# Reshaping a nanobody against a tetratricopeptide repeat protein

The target is a tetratricopeptide repeat protein from Bryobacteraceae, possibly a single domain of it. The site is mostly helical and mixes hydrophobic side chains with charged ones.

Target sequence: MSRLEAVRALVAQDPTNSRIRFMLCMEYLGASDWQQAVSELKELLARDANYVAAYYQAGRASEELGEEDAARAFYRDGIDAARRTGDAHALSELQAALDILG

Starting nanobody: QVQLVESGGGLVQPGGSLRLSCVDSRSIVSDSILNWYRQAPGKERELVAALFPDGSASYADSVKGRFTISRDNAKNTVYLQMRDLKPEDTAVYYCNLYRLRSFRGSPWGQGTQVTVSS

Modelled complex:
Amino acid sequence: MSRLEAVRALVAQDPTNSRIRFMLCMEYLGASDWQQAVSELKELLARDANYVAAYYQAGRASEELGEEDAARAFYRDGIDAARRTGDAHALSELQAALDILG
Amino acid sequence: QVQLVESGGGLVQPGGSLRLSCVDSRSIVSDSILNWYRQAPGKERELVAALFPDGSASYADSVKGRFTISRDNAKNTVYLQMRDLKPEDTAVYYCNLYRLRSFRGSPWGQGTQVTVSS
């Protein structure tokens, strides 16, 4: 039984919990299922726009898909969210990822 | 490689308490989601508790109010405090972690057996 299946079951019990859905996203990223990861991260962010870590992960997954414009958009939106929430570490990480991408 | 070793399991009567421990042989990284899973005989493994880097925790409905996940950074140890144990809590308990920056979860360890019976 995979870790992915266990996390999926927990999401089913509490489907609007951002942290649990973020765990599901991380499982898809670990499995290199970039498309599913982006899909779940978009759903998370539609419900919780201040979940700063999700922007970073969505940007990284978009890069793996070769979708650089989408990655830039996620990183920029993440920078905005990091500023709104006062998260200096996340802001630095997001800016660095955006800078590398060019 | 992160290698996690579980301990603290045992035989306990219904209503009893146990505290499970999970020690990282190298170091528990603060940028990780720390987790406890369990697998009962003949059942699928289930996630019972998660501790996020910001200190918040999430629990499966079946254990809410009875189980508490925590960590002690000085000891590189993750705990699962179990109270009001029930026969349905009988399982092998596993800890693991998932590193946010590297997209990598830890491998499964041997686990620690918890048996709740009269």
């Amino acid at each position: 039984m995979s870790r992915l299946e266990a996390v999926r079951a927990l999401v089913a019990q509490d489907p609007t919990n951002s942290r649990i859905r973020f765990m599901l996203c991380m499982e898809y990223l670990g499995a290199s299922d970039w498309q599913q990861a982006v899909s779940e991260l978009k759903e998370l962010l539609a419900r919780d726009a201040n979940y700063v870590a999700a922007y970073y992960q969505a940007g990284r997954a978009s890069e793996e898909l070769g979708e650089e414009d989408a990655a830039r958009a996620f990183y920029r939106d993440g920078i905005d969210a990091a500023r709104r929430t006062g998260d200096a570490h996340a802001l630095s990480e997001l800016q660095a990822a955006l800078d590398i991408l060019g | 490689q992160v290698q996690l070793v579980e301990s603290g399991g045992g035989l306990v009567q219904p209503g009893g308490s146990l505290r499970l421990s999970c020690v990282d042989s190298r170091s528990i990284v603060s940028d990780s989601i720390l987790n406890w899973y369990r697998q009962a005989p003949g059942k699928e493994r289930e996630l019972v508790a998660a501790l996020f880097p910001d200190g918040s925790a999430s629990y499966a409905d079946s254990v809410k109010g009875r189980f508490t996940i925590s960590r002690d950074n000085a000891k590189n140890t993750v705990y699962l405090q179990m109270r009001d144990l029930k026969p349905e809590d009988t399982a092998v308990y596993y800890c693991n972690l998932y590193r946010l920056r590297s997209f990598r979860g830890s491998p499964w360890g041997q686990g620690t057996q918890v048996t709740v019976s009269s």

Numbering is sequential along each chain and follows no antibody scheme. Every structure and binding outcome here is computed, and nothing has been measured.

At the start, the nanobody's CDR2 lies against the target's R19, I20 and M23, its CDR3 stretches from the target's R3 to E93, and its framework covers the first helix. Each round modifies the parent sequence, meaning the best design so far.

## Round 1: N35D+F52W

The binder's N35, in CDR1, grazes the target's M23, and F52, in CDR2, rests on the target's R19 and M23. The pair is predicted to make the nanobody bind worse. No reliable pose emerges, so we cannot tell whether the added charge or the larger ring is responsible.

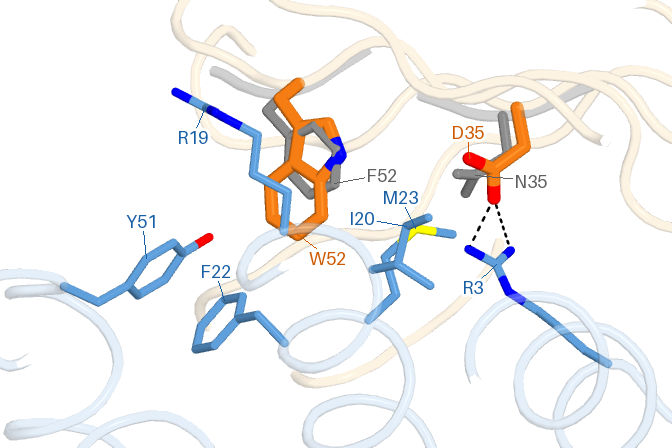
F52W and N35D near the target's R19, F22 and M23, with old side chains gray, new ones orange and target residues blue. Dashes in these pictures mark polar contacts in a single prediction; the text goes by what most predictions agree on, which may be fewer bonds.

## Round 2: F103L

In CDR3, F103 lies against the target's L29, W34 and R60. Set against the parent sequence, the variant is inferior in predicted binding. Its placement is uncertain, but leucine may cover too little of that patch for this version of the loop.

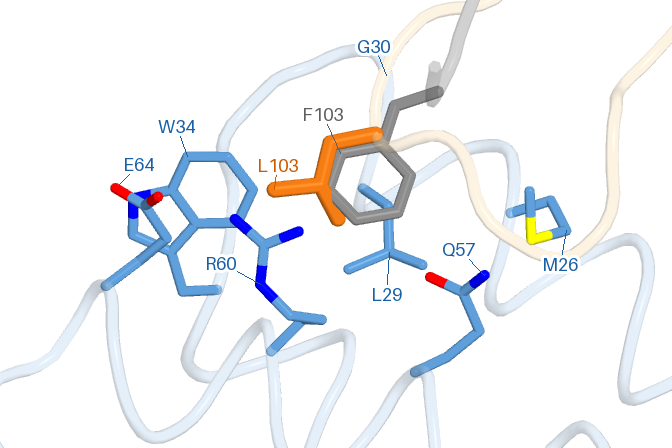
F103L with the target's L29, W34 and R60.

## Round 3: F52H+N96Q

The binder's F52 contacts the target's R19 and M23, while N96, at the base of CDR3, just reaches the target's R3. These replacements probably leave the modelled nanobody binding less tightly. There is no dependable pose. Polar histidine may suit methionine poorly, though N96Q could also contribute.

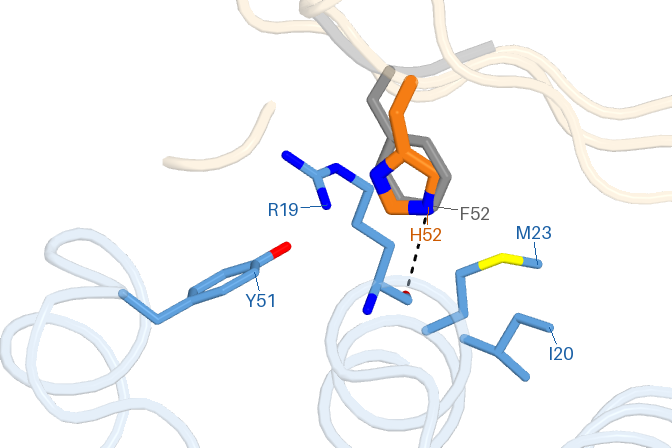
F52H with the target's R19, I20 and M23.

## Round 4: F52L+G105S

Here the binder's F52, on the target's R19 and M23, changes along with G105, a CDR3 residue that skims the target's R3. Honestly, the prediction looks like a step backward. The complex is unresolved, and either the lost ring or the lost glycine flexibility might matter.

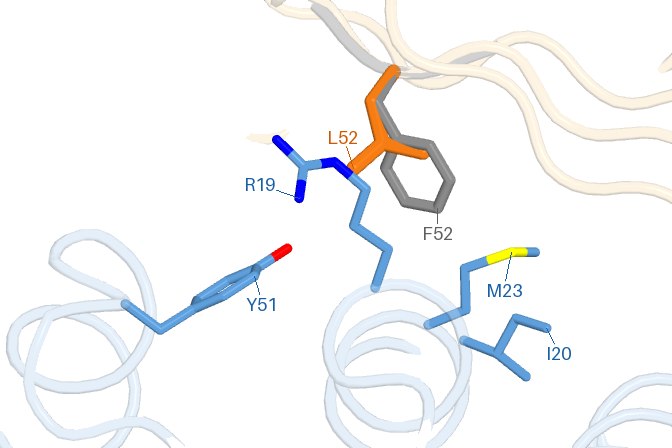
F52L, laid onto the earlier design's pose, with the target's R19, I20 and M23.

## Round 5: F52Y

This replacement only adds a hydroxyl to the binder's ring over the target's R19 and M23. It makes predicted binding worse, again without a trustworthy pose. Because the change is isolated, position 52 itself is sensitive, perhaps having little room for extra bulk or polarity.

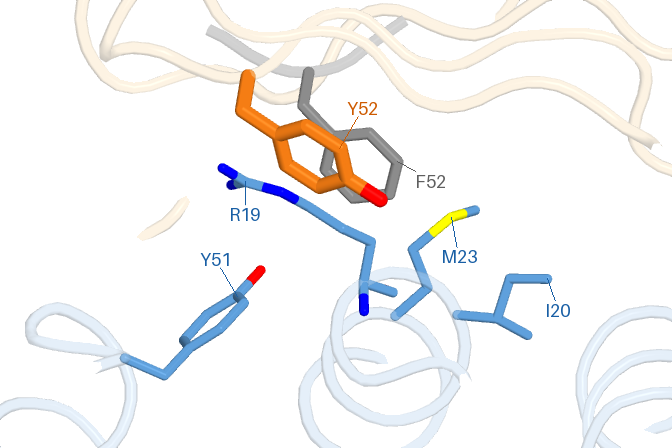
F52Y with the target's R19, I20 and M23.

## Round 6: G105R

The binder's G105 has no side chain and makes only marginal contact with the target's R3. Against the parent sequence, the variant's computed binding is superior, and it becomes the new parent.

R105 forms a salt bridge with the target's E27 and packs on its R3. The bridge and added contact apparently outweigh having two positive charges close together. In the framework, L47 also gains the target's A6 and V7, and D61 gains its Q13.

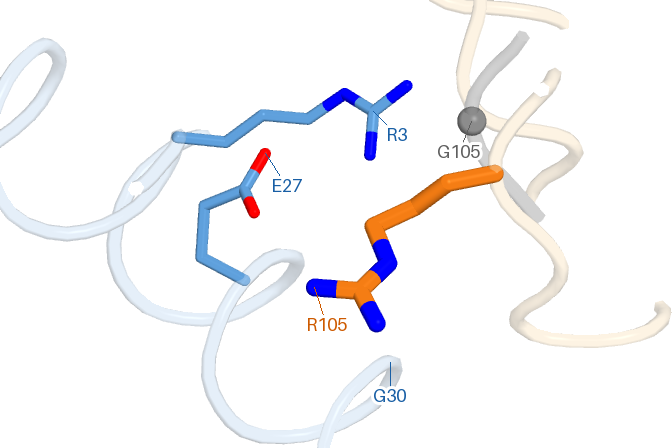
G105R with the target's R3, E27 and G30.

## Round 7: L100W+F103V

In CDR3, L100 packs on the target's F22 and M26, with a backbone hydrogen bond to its Q57. F103 covers the target's L29, W34 and R60. The pair is predicted to leave the nanobody binding far more tightly, and both are carried forward.

W100 keeps the backbone bond and spreads across the target's A53, Y56, A90 and E93, while V103 retains only L29. The binder's Y98 exchanges hydrogen bonds to the target's backbone for one to its E27. The broad indole may anchor the loop enough to make a large residue at 103 unnecessary, but this round cannot divide the credit.

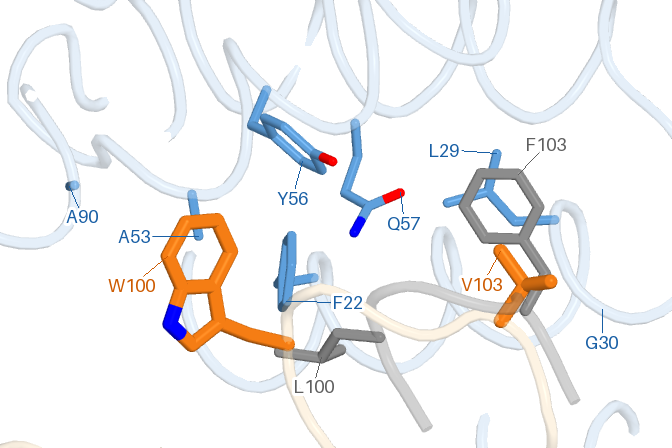
L100W and F103V with the target's L29, A53, Y56, Q57 and A90.

## Round 8: F52H+R105E

The binder's F52 now touches the target's R19, I20 and M23, and R105 bridges to the target's E27. The modelled mutant looks like a large step backward.

H52 keeps only the R19 contact. E105 still packs on the target's R3, but puts a negative charge beside E27. Lost hydrophobic packing and charge repulsion could both contribute.

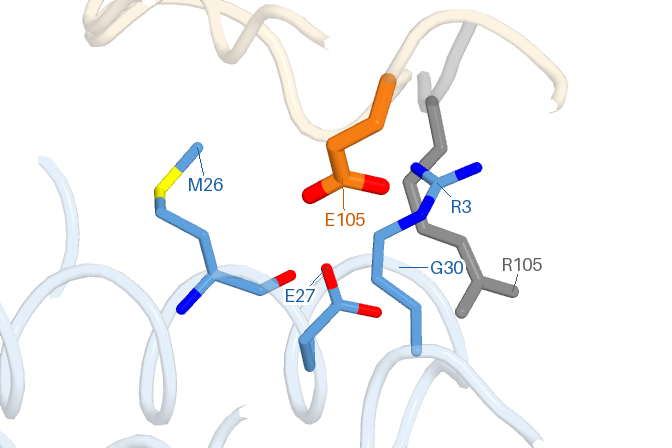
R105E with the target's R3 and E27.

## Round 9: F52L+S106D

The binder's F52 covers the target's R19, I20 and M23, and S106, in CDR3, makes a backbone hydrogen bond to the target's R3. The replacements make predicted binding far worse. With no credible pose, contacts cannot explain this, though both variants carrying L52 have now fared poorly.

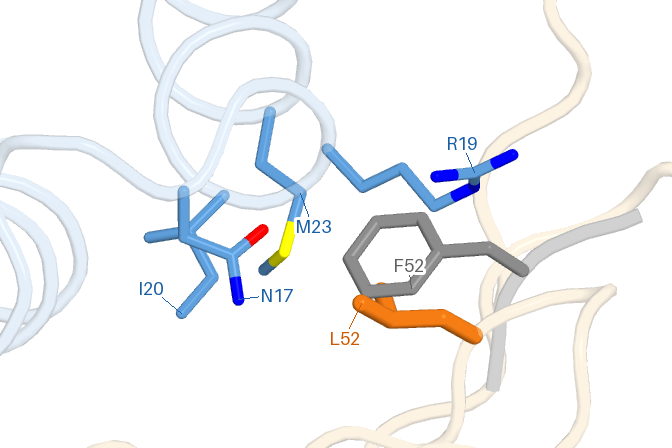
F52L with the target's R19, I20 and M23.

## Round 10: R101F

In CDR3, R101 packs against the target's Y56 and E93. The variant's predicted binding is essentially indistinguishable from that of the parent sequence, which stays in place. F101 keeps Y56 and loses E93, suggesting that a positive charge is dispensable here.

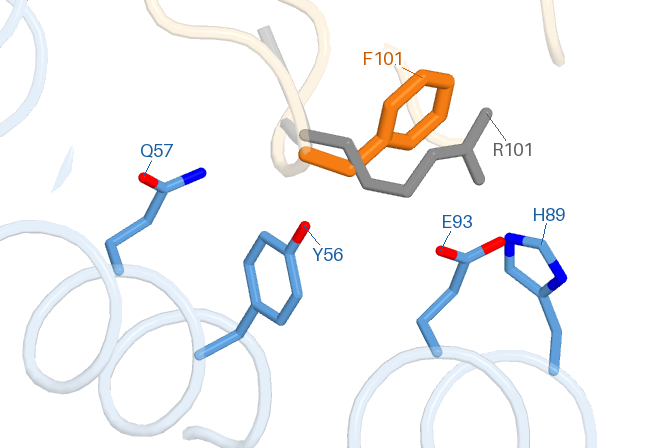
R101F with the target's Y56, H89 and E93.

## Round 11: F52I+Y98H

The binder's F52 sits on the target's R19, I20 and M23. Y98, in CDR3, contacts the target's M23, M26 and E27, hydrogen bonding to the last. The expected result is a nanobody that binds far less tightly. No convincing pose is found. Both replacements shrink side chains against the target's methionines, which may strip away central packing.

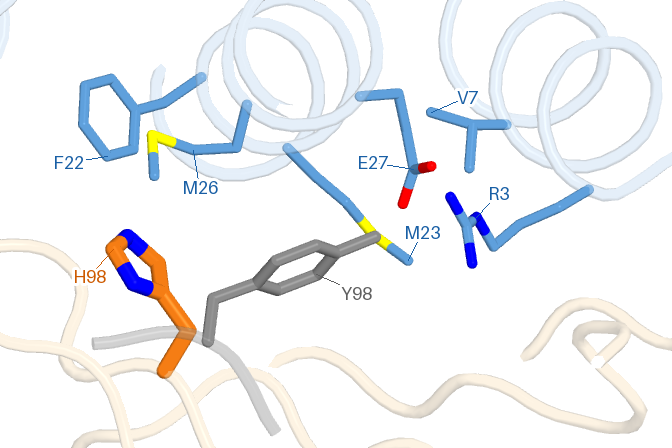
Y98H with the target's M23, M26 and E27.

## Round 12: W100F

The binder's W100 spans the target's A53, Y56, A90 and E93, with its backbone bonded to Q57. Honestly, the mutant looks like a setback in the prediction.

F100 preserves the bond and the A53 and Y56 contacts, but falls short of A90 and E93. The binder's R101 also loses the target's Y56. Aromatic character alone seems insufficient, and tryptophan's reach probably counts.

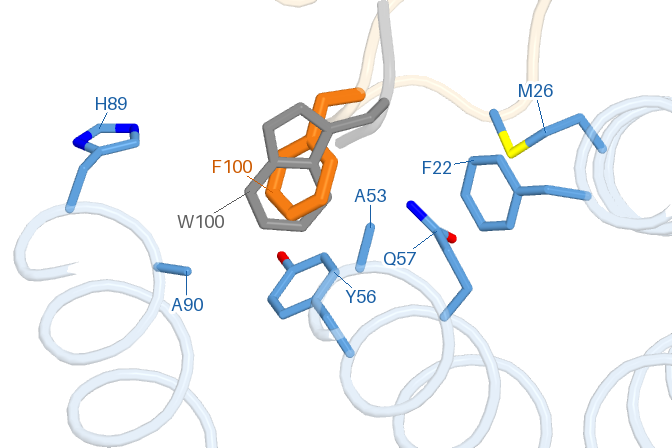
W100F with the target's A53, Y56, Q57 and A90.

## Round 13: N96E+R101F

In the parent sequence, N96 hydrogen bonds to the target's R3, and R101 lies on the target's Y56 and E93. The pair makes the nanobody a better predicted binder, and both replacements are kept.

E96 forms a salt bridge with R3, and F101 packs on the target's Y56 and H89, although the binder's Y98 loses the target's M23 and E27. Since R101F alone was neutral on this parent, the new bridge is the likelier cause, though the two may cooperate.

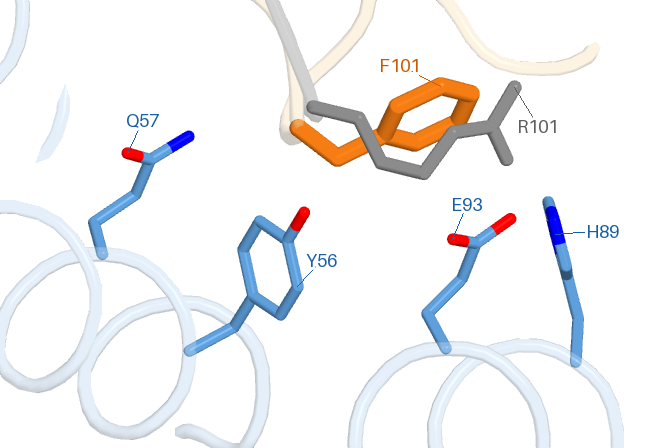
R101F with the target's Y56, H89 and E93.

## Round 14: S56Y+S102F

In CDR2, S56 packs on and hydrogen bonds to the target's R19. In CDR3, S102 brushes the target's M26 and Q57. Compared with the parent sequence, computed binding is far inferior.

The new tyrosine stays against R19 but bonds to the target's N17, while F102 finds no stable partner. The binder's I33 loses the target's F22, and Y37 and L47 lose its A6. The added bulk may shift the whole nanobody.

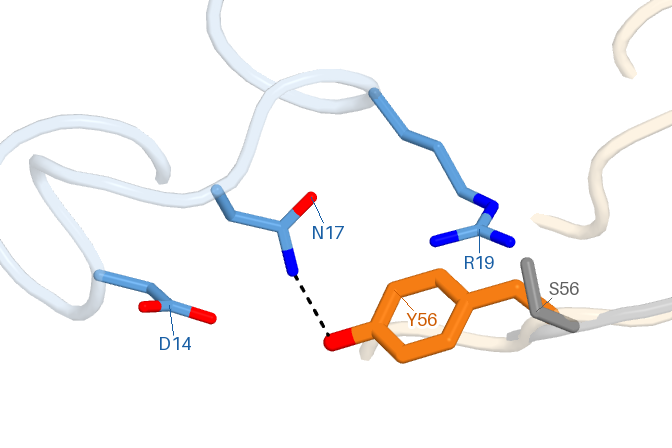
S56Y with the target's D14, N17 and R19.

## Round 15: D31L+S56A

In CDR1, D31 hardly reaches the target's H89, while the binder's S56 hydrogen bonds to the target's R19. These replacements probably leave the modelled nanobody binding more tightly, and they enter the parent sequence.

L31 packs on H89, and A56 stays against R19 without the hydrogen bond. That bond seems expendable, perhaps because the binder's D54 already pairs with R19. Leucine's new contact may help, but neither replacement is tested alone.

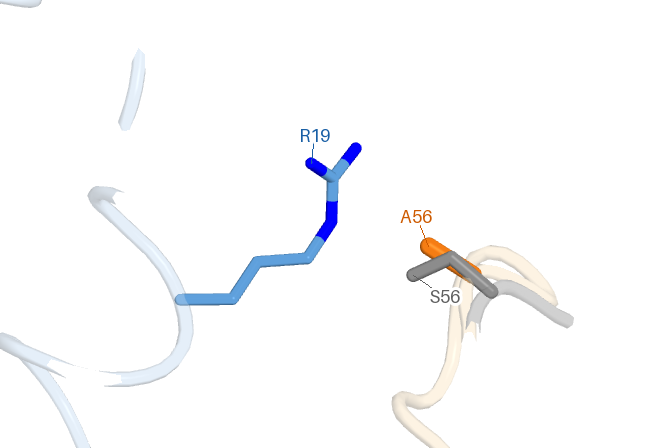
S56A with the target's R19.

## Round 16: S58K

In CDR2, S58 rests on the target's I20. The prediction looks like a major step backward.

K58 keeps I20, reaches the target's L10 and forms a salt bridge with its D14. However, the binder's E44 and Y59 lose hydrogen bonds to the target's M1 and Q13. The local contacts do not explain the drop, but the long side chain may unseat neighboring parts of the interface.

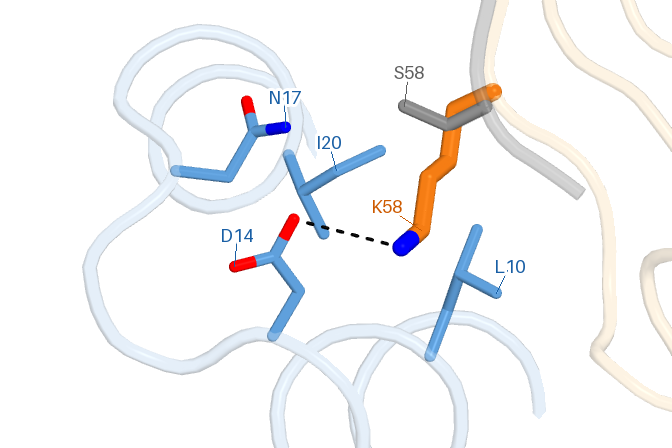
S58K with the target's L10, D14 and I20.

## Round 17: I33V+D54Y

In CDR1, I33 packs on the target's F22 and M23, and in CDR2, D54 forms a salt bridge with the target's R19. The pair makes predicted binding far worse.

V33 holds no consistent contact, and Y54 hydrogen bonds to the target's D87 instead of pairing with R19. That bond is presumably poor compensation, though we cannot separate the two losses.

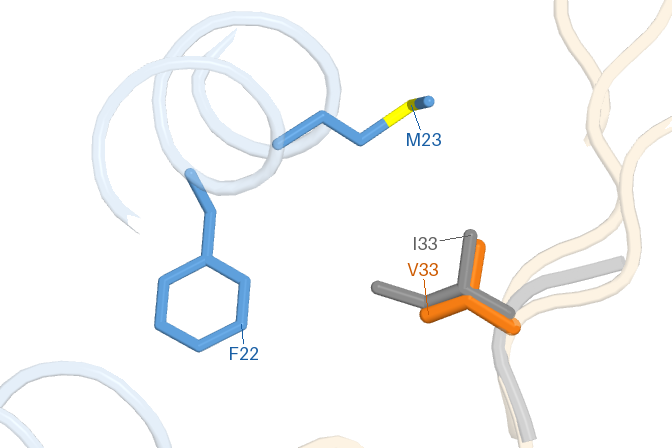
I33V with the target's F22 and M23.

## Round 18: Y98A

The binder's Y98 now packs only on the target's M26. Set against the parent sequence, the variant is inferior in modelled binding. A98 scarcely reaches M26, so the ring appears useful even without its earlier bond to the target's E27.

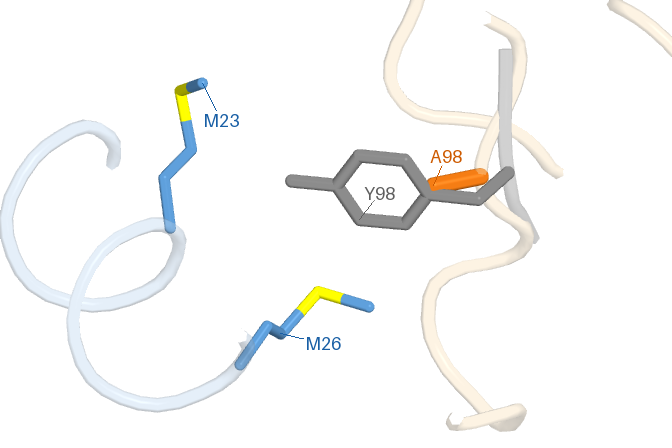
Y98A with the target's M23 and M26.

## What the target wants

The best design comes from round 15 and carries D31L+S56A+N96E+L100W+R101F+F103V+G105R. It is predicted to bind far better than the start, with a confidently modelled interface.

Final nanobody: QVQLVESGGGLVQPGGSLRLSCVDSRSIVSLSILNWYRQAPGKERELVAALFPDGAASYADSVKGRFTISRDNAKNTVYLQMRDLKPEDTAVYYCELYRWFSVRRSPWGQGTQVTVSS

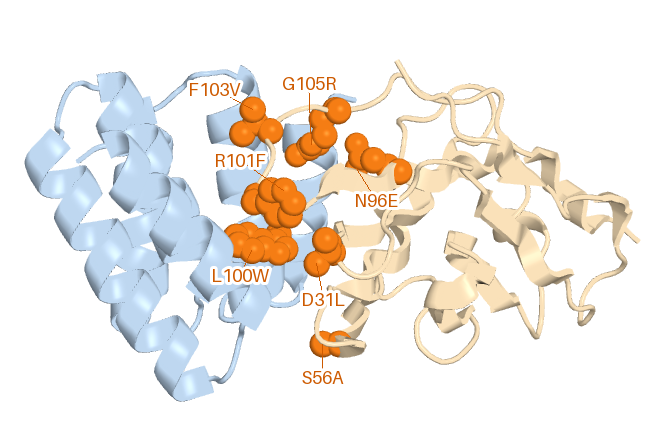
The final complex, with the target pale blue, the binder pale orange and side chains that differ from the start as orange spheres.

The predictions favor hydrophobic cover for the target's I20, F22, M23 and M26, supplied by the binder's I33, F52 and Y98. Every variant that replaces F52 fares worse, although only tyrosine is tried alone. At binder position 100, tryptophan is preferred over phenylalanine, reaching from the target's A53 and Y56 to A90 and E93.

Around this core, they favor complementary charges: the binder's R105 for the target's E27, E96 for R3, and D54 for R19. The evidence is most direct for R105. The binder's L31 and F101 sit comfortably on the target's H89, and valine suffices at 103 alongside W100.

The predictions argue against shrinking the core side chains or putting an acid at binder position 105. They also favor keeping binder positions 56, 58 and 102 small, with the clearest case at 58, where lysine gains a salt bridge and the design still fares far worse.